# Antibody variants against a DUF6314 domain-containing protein

The target is a DUF6314 domain-containing protein from Alphaproteobacteria.

Target sequence: MSVLDRFEGRWALKRDIFDLDSNWTGKLVGEAVFRRVGDWLELNERGTLKFAGLQAMEATRRYLWTSRDGLIDVHFDDERFFHRFDPSLPVAEASHLCEADLYDVRYVFDDADHWRAEWRVVGPRKDYRMVSRHSR

Starting antibody Fv, with VH and VL each numbered sequentially: VH: QVQLVQSGAEVKKPGASVKVSCKAFGYTLTRFTTHWVRQAPGQGLEWVGWIKRKNGNTNYAQKFQGRVTMTRDTSISTAYMELSRLRSDDTAVYYCAREMHYFGALDIWGQGTMVTVSS VL: DIQMTQSPSSVSASVGDRVTIACRASESVSNDLNWYQQRPGKAPQLLIYAASTLQSGVPSRFSGSGSGTDFTLTINSLQPEDFATYYCQQDKKNSFTFGGGTKLEIK

Every structure and binding outcome here is a computational prediction, and none comes from an experiment.

## VL Tyr49Trp

Swapping this framework tyrosine for tryptophan is predicted to be very harmful compared with the starting design, our initial baseline. VL Tyr49 hydrogen-bonds to the backbone of target Glu58, whereas the variant has no reliable bound pose. Tryptophan lacks the hydroxyl and brings a larger ring system, so it probably cannot make the same bond in the same space. The tyrosine stays.

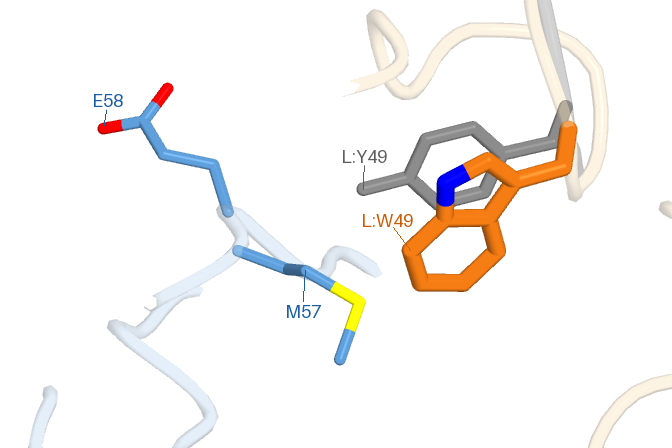
VL Tyr49Trp beside target Met57 and Glu58, with the old side chain in gray, the new one in orange and the target residues in blue. In every panel, a dashed line is a polar contact in that particular model; some don't hold up in repeat predictions, and the text doesn't count them.

## VH Tyr102Glu

The modelled interaction gets much weaker with glutamate at this CDR-H3 position. In the baseline, VH Tyr102 nestles against target Ile17, Leu49, Phe51, Tyr128 and Met130, a largely hydrophobic patch. The model cannot place the variant with confidence. A likely reason is that glutamate gives up the ring's packing surface and puts a charge where little can compensate for its loss of water.

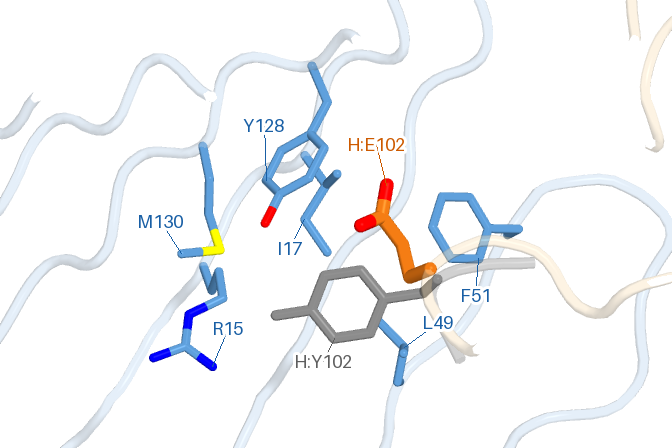
VH Tyr102Glu among target Arg15, Ile17, Leu49, Phe51, Tyr128 and Met130.

## VL Asp91Tyr

This CDR-L3 variant is far less likely to bind, by the model. VL Asp91 uses its backbone to hydrogen-bond with target Arg125, and no convincing complex emerges with tyrosine. Since tyrosine has the same backbone atoms, that contact alone does not explain the result. The bulky ring or the missing negative charge may disturb the space around the target's arginine.

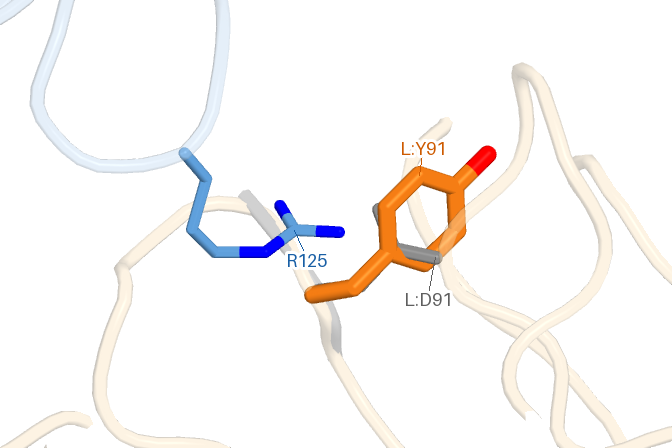
VL Asp91Tyr next to target Arg125.

## VH Lys54Leu

Leucine at this CDR-H2 position makes the modelled interaction much weaker. VH Lys54 rests against target Asp21, while the variant's placement is too uncertain to read contacts from. A branched, oily side chain may be a poor neighbor for that acidic residue, or may suit the loop's shape badly. The starting design remains the baseline.

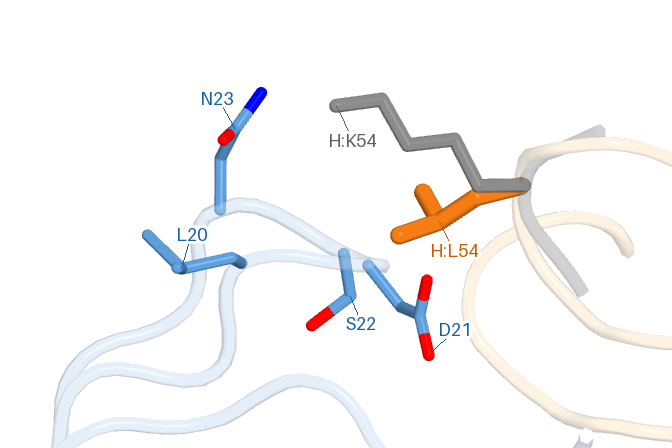
VH Lys54Leu laid onto the baseline's pose, near target Leu20, Asp21, Ser22 and Asn23.

## VL Thr53Lys

This CDR-L2 swap is predicted to be harmful. VL Thr53 leans on target Glu58 and hydrogen-bonds to target Thr60, and with lysine the model finds no dependable pose. A positive charge near a glutamate looks attractive on paper, but lysine may simply be too long to reproduce threonine's close polar contact.

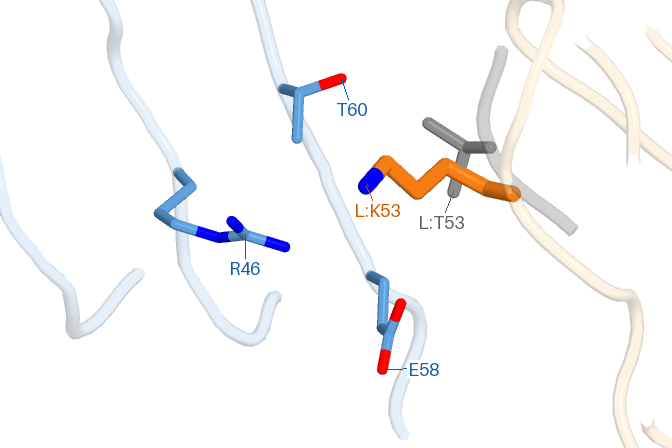
VL Thr53Lys with target Arg46, Glu58 and Thr60.

## VH Lys54Gly

With glycine here, the antibody is far more likely to bind, by the model. Where lysine lay against target Asp21, glycine hardly grazes it, and the gains appear at other positions. VH Arg31 now meets target Ser22, VH Lys52 packs against target Pro124, and VH Arg53 hydrogen-bonds to the backbone of target Arg125. Meanwhile, VH Tyr102 loses touch with target Phe51.

Glycine can adopt backbone angles that strain other residues, so it may let CDR-H2 settle in a way that neither lysine nor leucine allows. This variant becomes the baseline.

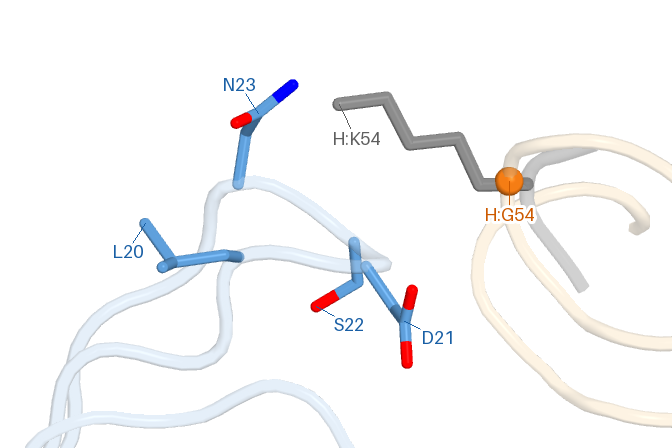
VH Lys54Gly near target Leu20, Asp21, Ser22 and Asn23.

## VH Lys52His

Against the new baseline, the modelled interaction gets weaker. VH Lys52 forms a salt bridge with target Asp21, hydrogen-bonds to the backbone of target Pro124, and lies along both residues and target Arg125. Histidine still touches the aspartate and arginine, but trades the salt bridge for a hydrogen bond and loses the proline altogether.

New hydrogen bonds appear elsewhere, from VH Arg53 and the VH Tyr102 backbone to target Tyr128, and from VL Asn94 to target Arg125. They apparently do not make up for lysine's reach and charge.

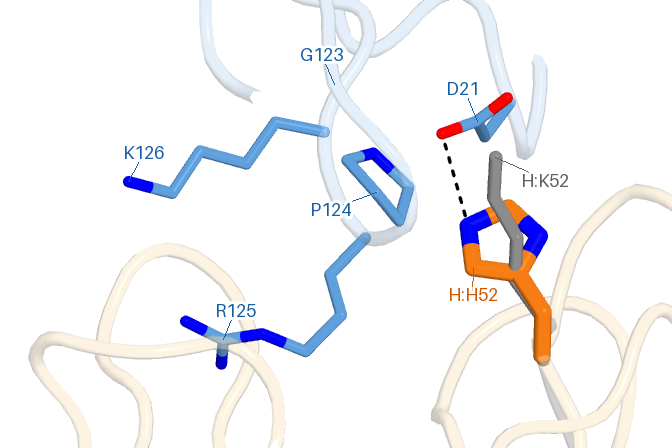
VH Lys52His with target Asp21, Pro124, Arg125 and their neighbors.

## VH Glu99Asp

Shortening this CDR-H3 side chain by one carbon is predicted to be very harmful. VH Glu99 makes a salt bridge with target Arg125, which aspartate scarcely reaches. Hydrogen bonds to target Arg15, Thr60 and Arg80 also disappear, although VH His101 gains one to target Ser22 and VH Tyr102 regains target Phe51. The charge is unchanged, which suggests that the salt bridge depends on glutamate's length.

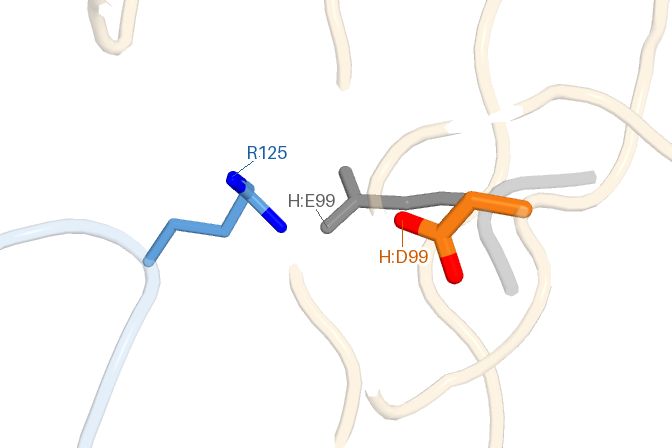
VH Glu99Asp beside target Arg125.

## VH Tyr102Phe/VL Ser30Asp

Together, these swaps leave the antibody much less likely to bind, by the model. In the baseline, VH Tyr102 hydrogen-bonds to target Arg15 while packing against target Ile17, Leu49 and Met130, and VL Ser30 in CDR-L1 hydrogen-bonds to target Arg80. The variant yields no trustworthy pose.

Phenylalanine keeps the ring but drops the hydroxyl, and aspartate adds negative charge near target Asp77 and Asp78. Either could hurt, and this variant cannot separate them.

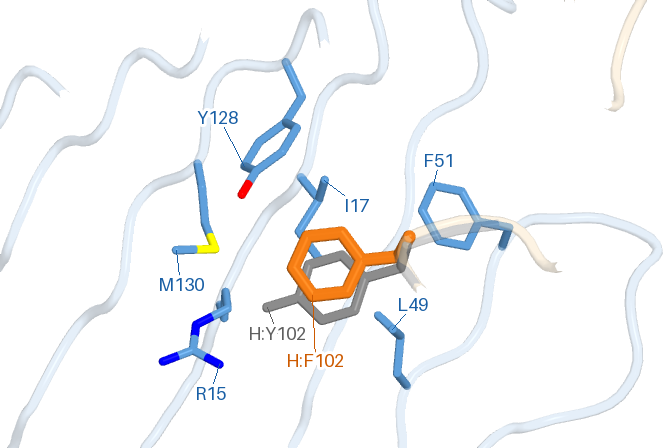
VH Tyr102Phe among target Arg15, Ile17, Leu49, Phe51, Tyr128 and Met130.

## VL Ser28Lys/VL Thr53Asn

The modelled interaction gets stronger with this pair. In CDR-L1, VL Ser28 hydrogen-bonds to target Asp78 and Arg80, whereas lysine lies against both and bonds to the aspartate's backbone. At VL position 53, asparagine keeps the hydrogen bond to target Thr60 but gives up the packing against target Glu58.

VL Ser30 also gains hydrogen bonds to target Asp77 and Asp78, while VL Glu27 comes close to the like charge of target Glu99. These contacts alone cannot assign the benefit to either swap. Both enter the baseline.

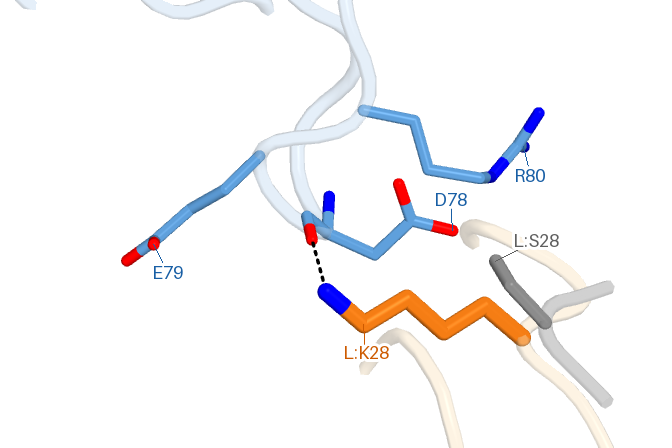
VL Ser28Lys beside target Asp78, Glu79 and Arg80.

## VH His101Ile

Isoleucine at this CDR-H3 position is predicted to be helpful. VH His101 sits against target Asp19, Trp24 and Phe51 and hydrogen-bonds to the aspartate. Isoleucine keeps the same neighbors without that bond, and the backbone of VH Tyr102 picks up a hydrogen bond to target Tyr128. Beside these aromatic rings, a hydrophobic fit may be worth more than histidine's polar contact. The swap is carried forward.

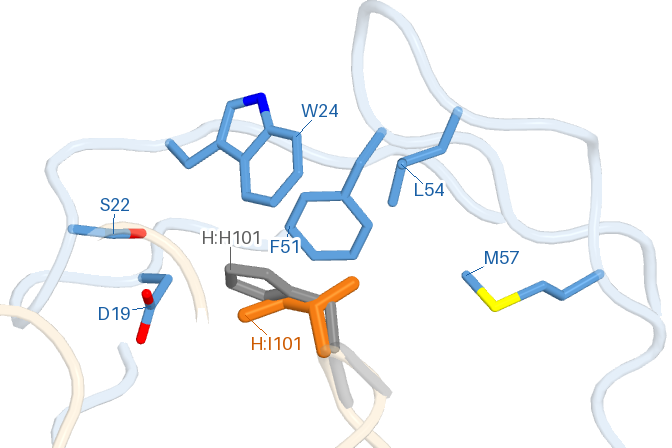
VH His101Ile with surrounding target residues, including Asp19, Trp24 and Phe51.

## VL Lys28Ser

Returning to serine is predicted to be harmless, with essentially no change either way. Serine restores its hydrogen bonds to target Asp78 and Arg80 but lacks lysine's packing against the aspartate. VL Ser30 loses its bonds to target Asp77 and Asp78, and VL Asp32 loses a salt bridge with target Arg61.

Lysine thus seems dispensable, hinting that VL Thr53Asn supplied the earlier pair's benefit, although VH position 101 has changed since then. The baseline keeps lysine.

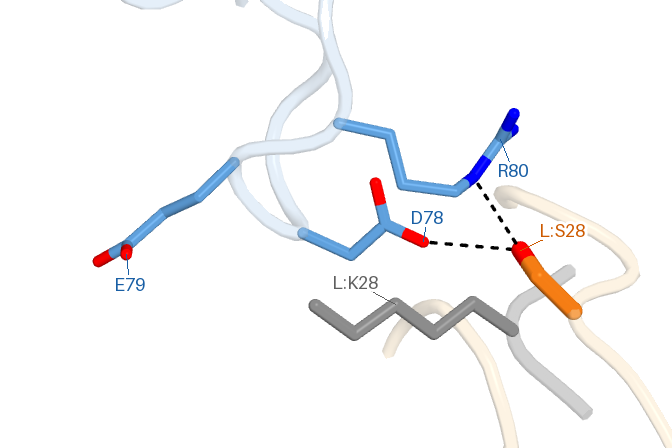
VL Lys28Ser beside target Asp78, Glu79 and Arg80.

## VL Lys28Asn

Asparagine at the same position makes the antibody less likely to bind, by the model. Like serine, it hydrogen-bonds to target Asp78 and Arg80 and packs only against the arginine, and the same VL Ser30 and VL Asp32 contacts vanish. The contacts therefore do not explain why asparagine falls behind when serine does not.

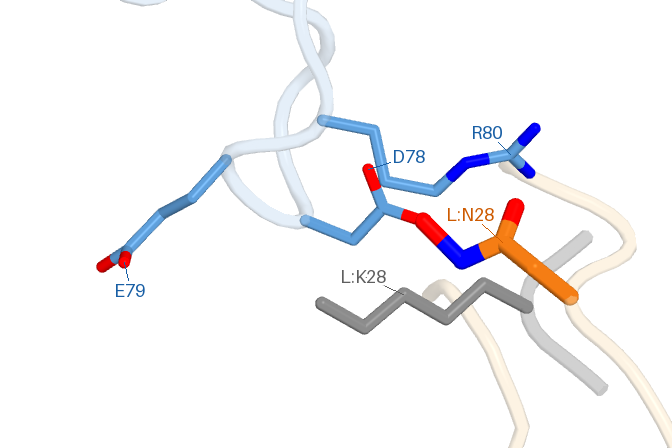
VL Lys28Asn beside target Asp78, Glu79 and Arg80.

## VL Asn53Tyr

With tyrosine here, the modelled interaction gets far weaker. VL Asn53 hydrogen-bonds to target Thr60, and the variant has no well-defined pose. Threonine and asparagine both fit this position while lysine and tyrosine fare poorly, which points to a preference for a compact polar side chain.

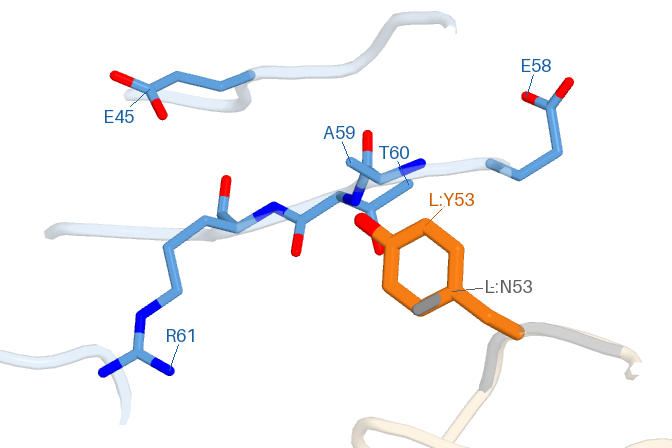
VL Asn53Tyr laid onto the baseline's pose, near target Glu45, Glu58, Ala59, Thr60 and Arg61.

## VL Asp32Ile

This CDR-L1 swap is predicted to be very harmful. VL Asp32 forms a salt bridge with target Arg61, and the model cannot settle on a complex for the isoleucine variant. The likely cost is that the arginine loses its charged partner and faces a branched hydrocarbon instead. The aspartate stays.

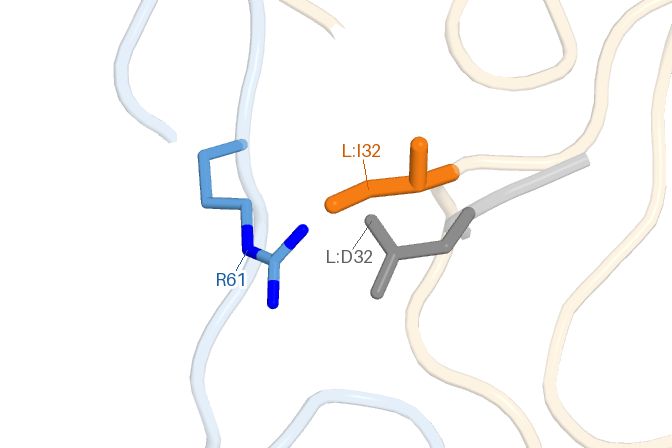
VL Asp32Ile laid onto the baseline's pose, next to target Arg61.

## The design with VH Lys54Gly/VH His101Ile/VL Ser28Lys/VL Thr53Asn

The best design in the series carries these four swaps and is, by the model, far more likely to bind than the starting antibody.

Final sequence: VH: QVQLVQSGAEVKKPGASVKVSCKAFGYTLTRFTTHWVRQAPGQGLEWVGWIKRGNGNTNYAQKFQGRVTMTRDTSISTAYMELSRLRSDDTAVYYCAREMIYFGALDIWGQGTMVTVSS VL: DIQMTQSPSSVSASVGDRVTIACRASEKVSNDLNWYQQRPGKAPQLLIYAASNLQSGVPSRFSGSGSGTDFTLTINSLQPEDFATYYCQQDKKNSFTFGGGTKLEIK

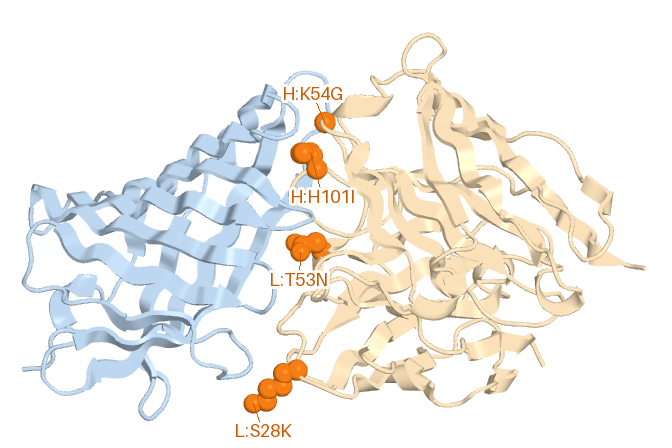
The whole final complex, with the target in pale blue, the antibody in pale orange and the side chains that differ from the start as orange spheres.

## What this target wants from a binder

The predictions favor a hydrophobic CDR-H3 surrounded by well-placed charges. VH Ile101 supplies a nonpolar side chain for target Trp24 and Phe51, while VH Tyr102 offers a ring to target Ile17 and Leu49 and a hydrogen bond to target Arg15. VH Met100 and VH Phe103 cover target Met57, though no variant tests them.

Among the charged positions, reach appears to matter along with sign. The model prefers glutamate at VH 99 for target Arg125, lysine at VH 52 for target Asp21, and aspartate at VL 32 for target Arg61. Elsewhere it favors glycine at VH 54, a compact hydrogen-bonding residue such as asparagine at VL 53, and tyrosine at VL 49. Lysine and serine serve about equally at VL 28, where asparagine does less well.

The predictions argue against putting a charge into the hydrophobic patch around VH 102, shortening or neutralizing the salt-bridging side chains, placing leucine at VH 54, or introducing much larger residues at VL 49, 53 or 91.